# Tuning a minibinder against DinB

The target is the bacterial damage-inducible protein DinB.

Target sequence: MDSLDPFQIHARYNRWMNEHLFDLCDGIPDHDRKQDRGAFFRSIHGTLNHILLADRLWLGRFLDCPFPVQALDDELYRDYETLKSERRATDAEIEAYVGTLSEAVLMAPITYTSVVDAQRRTFRLQDCLLHFFLHQVHHRGQITTLISQLGVDIGVTDLIGMPGIQHAAGETRTTPAGF

Starting binder: RRRPDRTRAELYDDLRAARQNFREAFRRREEAEKSGSPEDRRRMDAEYEEARREFRRAARELFGE

Folding the sequences together gives this model.
Amino acid sequence: MDSLDPFQIHARYNRWMNEHLFDLCDGIPDHDRKQDRGAFFRSIHGTLNHILLADRLWLGRFLDCPFPVQALDDELYRDYETLKSERRATDAEIEAYVGTLSEAVLMAPITYTSVVDAQRRTFRLQDCLLHFFLHQVHHRGQITTLISQLGVDIGVTDLIGMPGIQHAAGETRTTPAGF
Amino acid sequence: RRRPDRTRAELYDDLRAARQNFREAFRRREEAEKSGSPEDRRRMDAEYEEARREFRRAARELFGE
Repeated sequence: MDSLDPFQIHARYNRWMNEHLFDLCDGIPDHDRKQDRGAFFRSIHGTLNHILLADRLWLGRFLDCPFPVQALDDELYRDYETLKSERRATDAEIEAYVGTLSEAVLMAPITYTSVVDAQRRTFRLQDCLLHFFLHQVHHRGQITTLISQLGVDIGVTDLIGMPGIQHAAGETRTTPAGF
Repeated sequence: RRRPDRTRAELYDDLRAARQNFREAFRRREEAEKSGSPEDRRRMDAEYEEARREFRRAARELFGE
């Protein structure tokens, strides 16, 4: 019954892409997922781990329930199956959370302490959410490159090609919402 | 929006509890999808949706204006 605003669309895209990438990764041997390939976070596994770490860090800020992190390259989960299940659980939280947002909440400031330099930062929540989702997309682009270099066909990744996007646009109005 | 009868600390504790319960309900739902009967899956889906609603309610109560 939910009307999809841009952040709800982003949260669905995040889950859809993560499910897709982990389906592809299920067919890649663990040593190949963990091989240092020169990416910023070294490997496919390292990059998947970093996205989850960053998502949990931000979600802790949004929910005022801090997620403890010592460094942005901390390894949360060495075990691939654990990393996958924890990604799925976090995606469900992200979707549930963005469904609670109102315009007033989005315009309100949040304050957090930066991991890198221990300085307090204050931004509107909506700007933090834009950063949050763009950070995911940035690093998923790195992962798709690494997977493609292994000879694996990535398939459809465009947001506009996500199942259900047409239903959200067409069911409520004659003119689709933005994007 | 009604004025809450509880302190902000109590609302925060409620959100933390609802969040943990939602994570547990998600886990049980995943388990039922893998190895549960159709009845188990239906029951875990219902518990998941209830936990999801409670998490969302707790977040709205704490952060809503």

Every structure and binding change here is computed, from a model that evaluates predicted interfaces, and none is measured.

## Along the binder's two helices

Trial 1. How does Y12V+F22W+R23E fare against the target compared with the starting design, our first incumbent?

Result: It is predicted to fare far worse. On the binder's first helix, Y12 originally hydrogen-bonds to the backbone of target D64, F22 lies against target A92, E93 and A96, and R23 forms a salt bridge with target E93. The variant has no reliable bound structure. Repulsion between the new glutamate and E93 is plausible, but any of the mutations could be responsible.

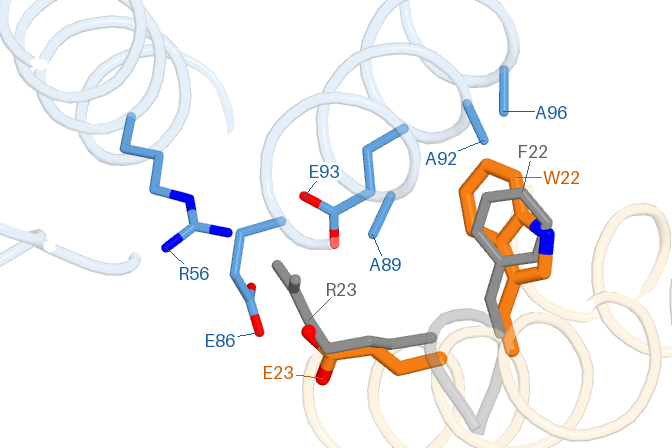
F22W and R23E overlaid on the earlier pose near target A92, E93 and A96, with old side chains gray, new ones orange and target residues blue. Each close-up shows one of several predicted models, with close polar atoms joined by dashes; a bond that most other predictions lack is treated as absent in the text.

Trial 2. Might R52L+F55N+G64R be expected to bind more poorly?

Result: Yes, far poorer binding is expected. On the incumbent's second helix, F55 nestles against target L63, A96 and Y97, while R52 only grazes A96. Binder G64, in the tail, just brushes target V105. The variant cannot be placed with confidence, though putting polar asparagine on a hydrophobic patch is the likeliest cost.

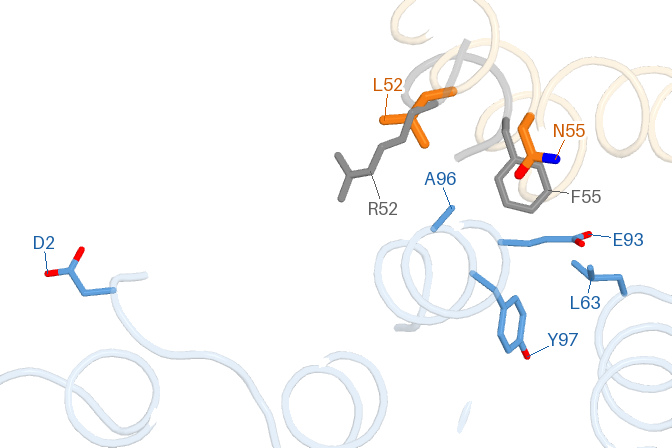
F55N and R52L beside target L63, E93, A96 and Y97.

Trial 3. Is R56Q an upgrade over the incumbent?

Result: Yes, it is a predicted upgrade, and it becomes the incumbent. On the second helix, the binder's arginine touched target A96, G99 and T100 and hydrogen-bonded to the G99 backbone. Glutamine bonds to the A96 backbone instead, still touching A96 and T100, and binder R52 now settles against A96. The shorter, neutral side chain may fit more neatly along this target helix.

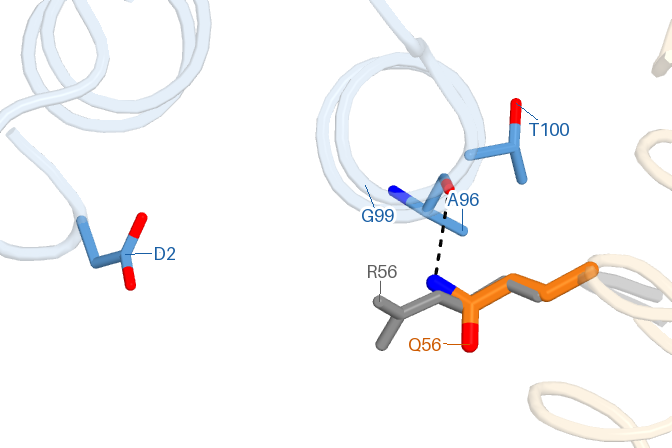
R56Q beside target A96, G99 and T100.

Trial 4. How does F26I compare with the incumbent in affinity?

Result: The modelled affinities match closely, so the incumbent stays. F26, on the binder's first helix, covers target R88, A89 and A92. Isoleucine keeps the alanines but loses R88, while binder E30 gains a hydrogen bond to target S85. A smaller hydrophobic group seems adequate here.

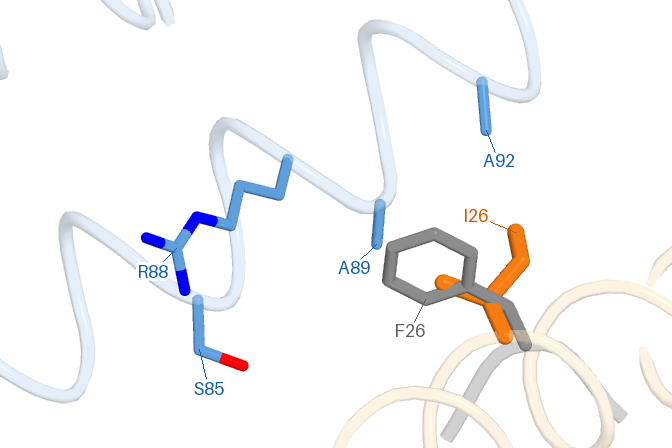
F26I beside target S85, R88, A89 and A92.

## Around target E93 and A96

Trial 5. How does F22D+F55W+G64E fare against the incumbent?

Result: It fares far worse in the prediction. Binder F22 and F55 normally meet target A96 from different helices, with G64 out near target V105. No dependable pose emerges for the variant. Aspartate would bring negative charge close to target E93, and tryptophan might crowd target L63 and Y97, but these effects cannot be separated.

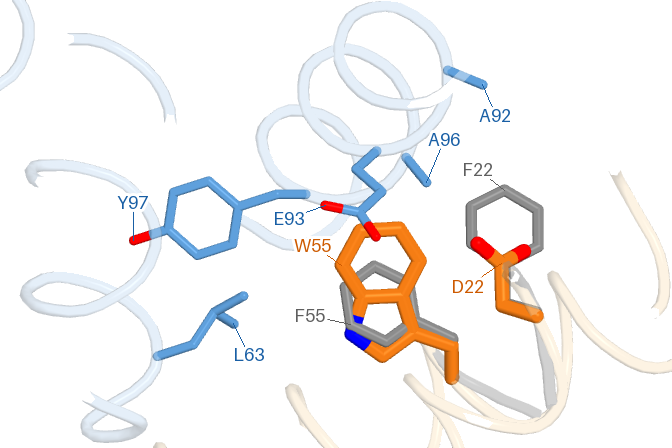
F55W and F22D overlaid on the earlier pose near target L63, E93, A96 and Y97.

Trial 6. Should we expect poorer binding from F55K+Q56N+R60K?

Result: Yes, much poorer binding is predicted, and the bound arrangement is uncertain. Along the incumbent's second helix, F55 covers the hydrophobic patch at target L63 and Y97, while Q56 and R60 hydrogen-bond to the backbone of target A96 and G99, respectively. Burying a lysine at 55 would be costly, and the shorter side chains at 56 and 60 might not reach their partners.

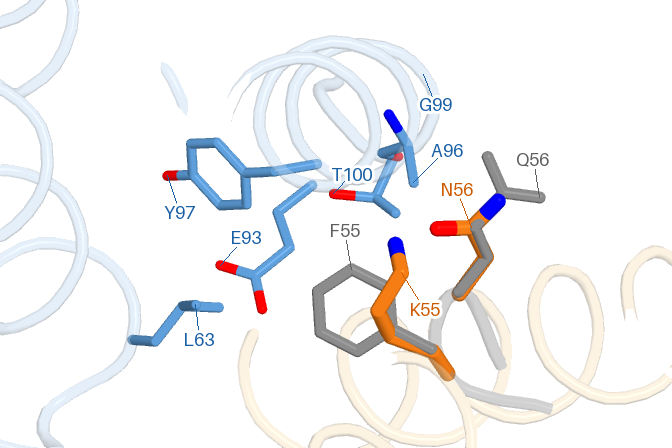
F55K and Q56N overlaid on the earlier pose near target L63, A96, Y97 and T100.

Trial 7. Does R23Y+Y48F+G64N upgrade the incumbent?

Result: No, it is a large computed downgrade. Tyrosine cannot keep binder R23's salt bridge with target E93, while binder Y48 and G64 only skim target A92 and V105, respectively. Without a trustworthy pose for the variant, the contacts leave the size of the drop unexplained.

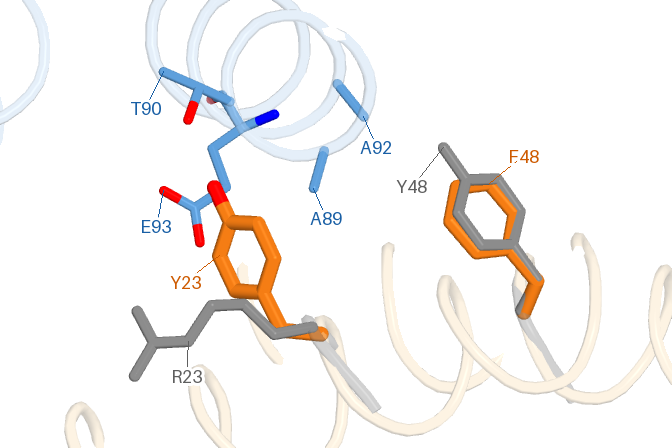
R23Y and Y48F overlaid on the earlier pose near target A89, A92 and E93.

Trial 8. How does the affinity of F22M compare with the incumbent's?

Result: It is predicted to be a close match, and F22 stays. Methionine on the binder's first helix still touches target E93 and A96 but gives up A92, and binder Q56 loses its packing against A96. A flexible hydrophobic chain apparently does most of the ring's job.

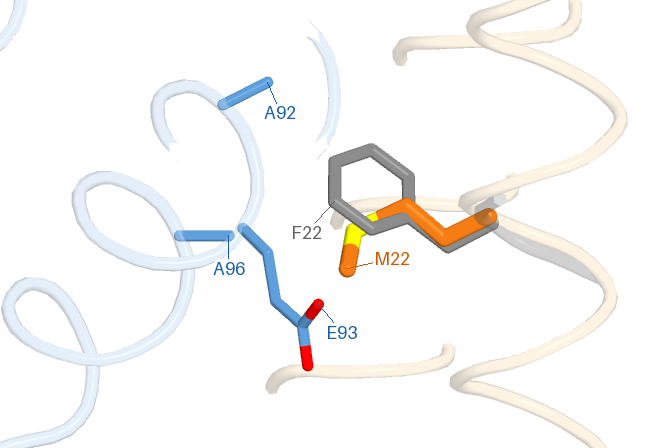
F22M beside target A92, E93 and A96.

Trial 9. How does R19N+R23H+R52W fare next to the incumbent?

Result: It is modelled to fare far worse. Binder R19 and R23 both pair with target E93, R19 also leans on target L63, and R52 rests on target A96. The variant finds no convincing pose. Losing the positive charges around E93 is a reasonable suspect, although the bulky tryptophan could contribute.

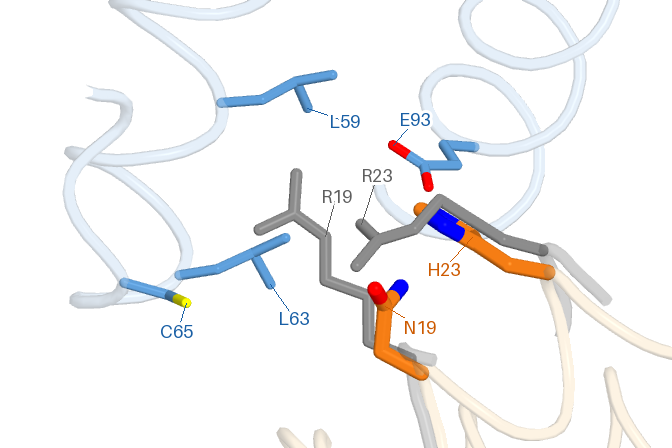
R19N and R23H overlaid on the earlier pose near target L59, L63, C65 and E93.

## Toward the ends of the helices

Trial 10. Might R27Y+Q56F+F63W bind more poorly than the incumbent?

Result: Yes, far poorer binding is expected. On the first helix, binder R27 hardly reaches target E86, whereas tyrosine hydrogen-bonds to it and lies against target S85 and A89. On the second, F56 touches target G99 and T100 but cannot make glutamine's bond to the A96 backbone, and position 63 moves from target L63 to Y97 and V105. Binder R52 and R60 also lose their packing on A96 and T100, suggesting that the larger rings unsettle this helix.

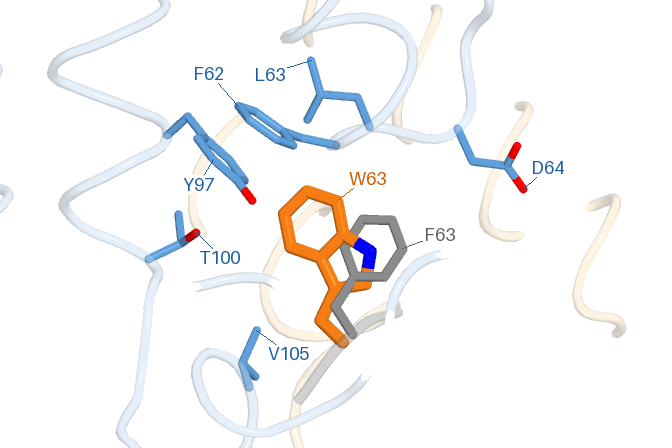
F63W beside target L63, Y97, T100 and V105.

Trial 11. Is R27Y+A59V+F63N an upgrade for binding?

Result: Yes, it is a predicted upgrade and the new incumbent, with R56Q retained. Binder Y27 again meets target S85, E86 and A89, now also hydrogen-bonding to the S85 backbone. On the second helix, V59 adds target Y97 to alanine's contact with T100, plausibly filling hydrophobic space, while N63 touches target V105 where phenylalanine touched L63. Binder R8 gains a salt bridge with target D64. No single mutation can take the credit, and R27Y also appeared in the previous, much poorer variant.

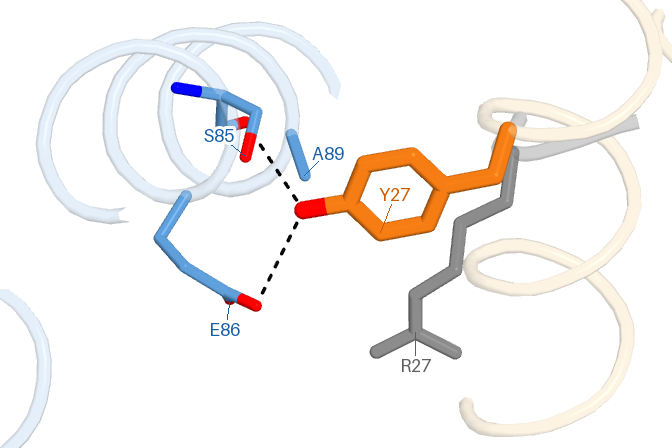
R27Y beside target S85, E86 and A89.

Trial 12. Where does S35N stand against the incumbent in affinity?

Result: It is a close match in the model and is not kept. At the far end of the binder's first helix, neither serine nor asparagine makes lasting contact with the target, which probably explains the indifference.

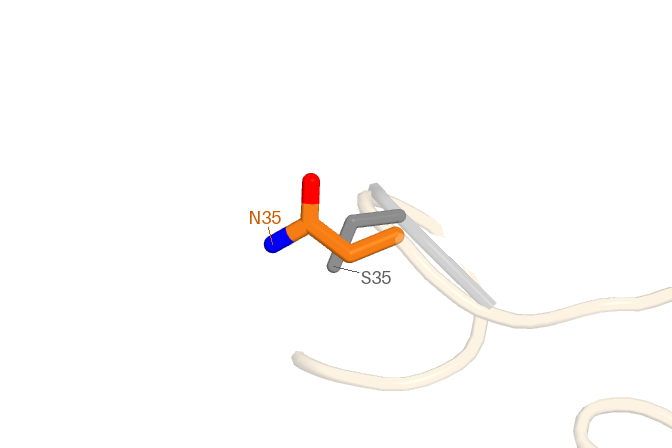
S35N, with no target residue near enough to draw.

## Facing the target helix from S85 to T100

Trial 13. How does F22L+F26K+L62I fare compared with the incumbent?

Result: It is predicted to fare far worse. Binder F22 covers target A92 and A96, F26 covers target R88, A89 and A92, and L62 only brushes target L63 and D64. The variant's placement is unresolved. Lysine looks ill suited to a patch of alanines beside a positive arginine, but it is not tested alone.

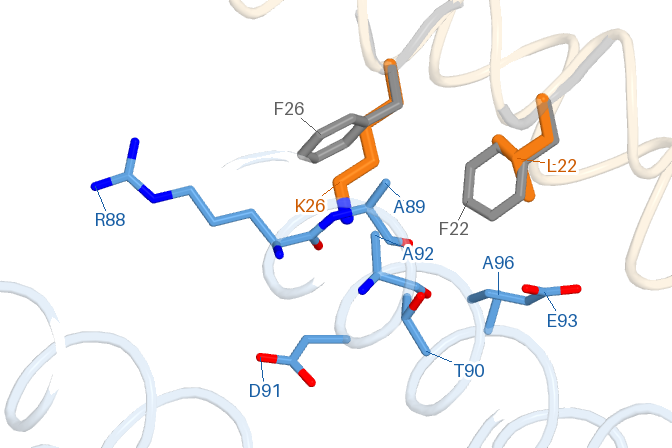
F26K and F22L overlaid on the earlier pose near target R88, A89, A92 and A96.

Trial 14. Would Q56H be expected to weaken binding?

Result: Yes, far weaker binding is expected. Binder Q56 hydrogen-bonds to the backbone of target A96 and fits against A96 and T100, and this mutation alone leaves no reliable pose. Histidine can form hydrogen bonds too, but its rigid ring may lack the reach or angle this spot requires.

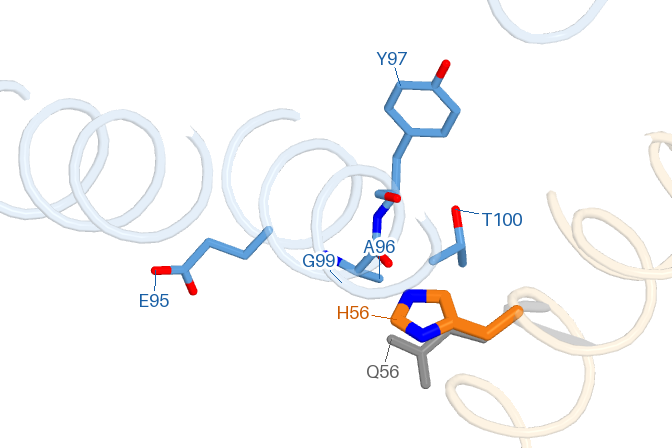
Q56H overlaid on the earlier pose near target A96, G99 and T100.

Trial 15. Is R1Q+R23Y+E24Q an upgrade over the incumbent?

Result: No, it is a predicted sideways move. In this incumbent, binder R23 pairs with target E86 but sits near the like charge of target R56. Tyrosine instead lies against target A89 and E93 and hydrogen-bonds to E93, while binder Y27 loses its packing on target S85. Binder positions 1 and 24 make no persistent target contact before or after.

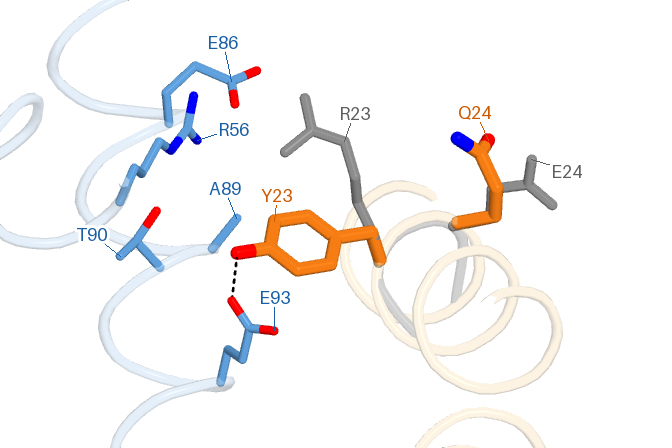
R23Y and E24Q with target R56, E86, A89 and E93.

Trial 16. How does R23Y alone compare with the incumbent in affinity?

Result: The computed affinities again match closely, so R23 stays. Tyrosine makes the same contacts with target A89 and E93, while binder R19 and Y27 lose packing on target E93 and S85, respectively. New contacts and relief from repulsion may offset the lost salt bridge. This hints that trial 7's drop involved its other mutations or its earlier background.

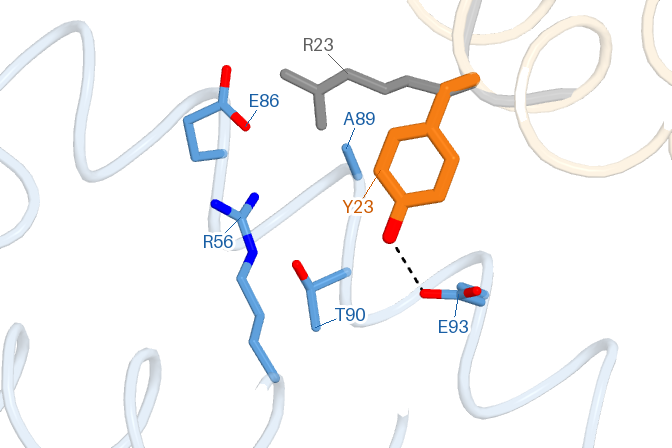
R23Y beside target R56, E86, A89 and E93.

## The target loop at D64 and the interface edges

Trial 17. How does R8L+R16L+L62A fare against the incumbent?

Result: It fares about equally in the prediction and is not adopted. Early in the binder's first helix, L8 loses arginine's salt bridge with target D64, while L16 preserves the contact with target C65. On the second helix, A62 gives up a faint touch on target L63 and D64. The salt bridge seems to add little, as is common for charge pairs exposed to water.

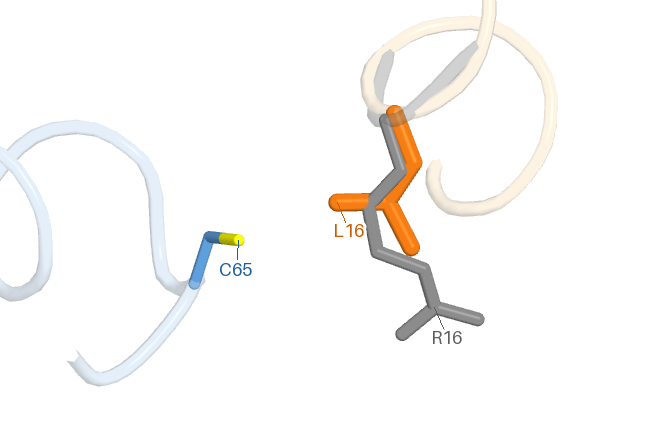
R16L beside target C65.

Trial 18. Might Y12H+L15S+F26I be expected to bind more poorly?

Result: No, predicted binding is similar, and the incumbent stays. On the binder's first helix, H12 keeps target D64 but loses C65, S15 drops leucine's contact with target L63, and I26 again lets go of target R88. Elsewhere, binder R23, Y27 and E30 gain interactions with target E93, E86 and S85, respectively, while Y27 and F55 lose packing on S85 and E93. The gains and losses may simply balance.

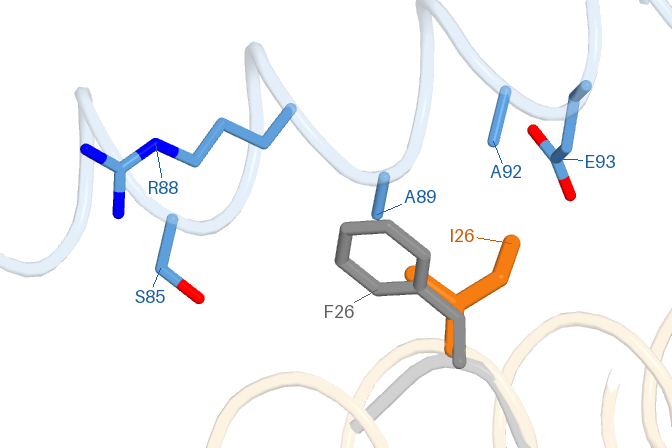
F26I beside target S85, R88, A89 and A92.

## What DinB wants from a binder

The best design comes from trial 11. It carries R27Y+R56Q+A59V+F63N and is predicted to bind far better than the start, with a confidently modelled interface.

Final binder: RRRPDRTRAELYDDLRAARQNFREAFYRREEAEKSGSPEDRRRMDAEYEEARREFQRAVRELNGE

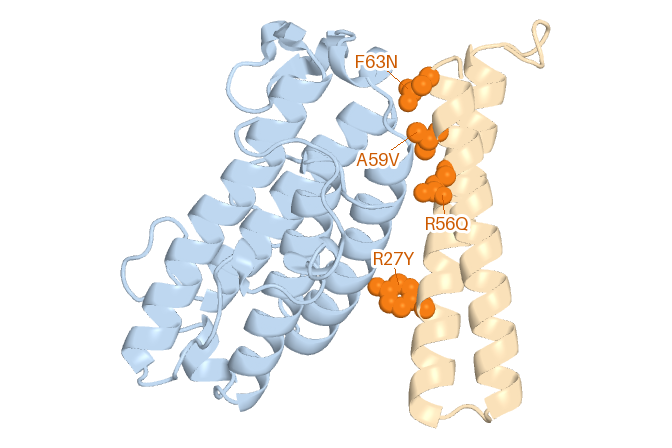
The final complex, with the target pale blue, the binder pale orange and side chains that differ from the start as orange spheres.

The predictions favor hydrophobic cover along the target helix that carries A89, A92 and A96. Binder positions 22 and 26 supply it with phenylalanine, though methionine at 22 or isoleucine at 26 does about as well. Binder F55 extends that cover to target L63 and Y97. Every replacement there fared far worse, although always alongside other mutations.

The clearest single preference is glutamine at binder position 56, hydrogen-bonding to the target A96 backbone: it is predicted to beat arginine and to far outdo histidine. Binder Y27, V59 and N63 are favored as a set. Around them, binder R19 and E30 complement the charges of target E93 and R88, and binder R60 bonds to the target G99 backbone, though none is tested alone. Binder positions 8, 12, 15, 16 and 35 look tolerant, and in the final design 23 accepts arginine or tyrosine.

The predictions argue against rings at binder position 56. Less directly, since the evidence comes from combined mutations, they also discourage charges at 22 or 26, polar or oversized side chains at 55, and stripping away the positive charge that faces target E93.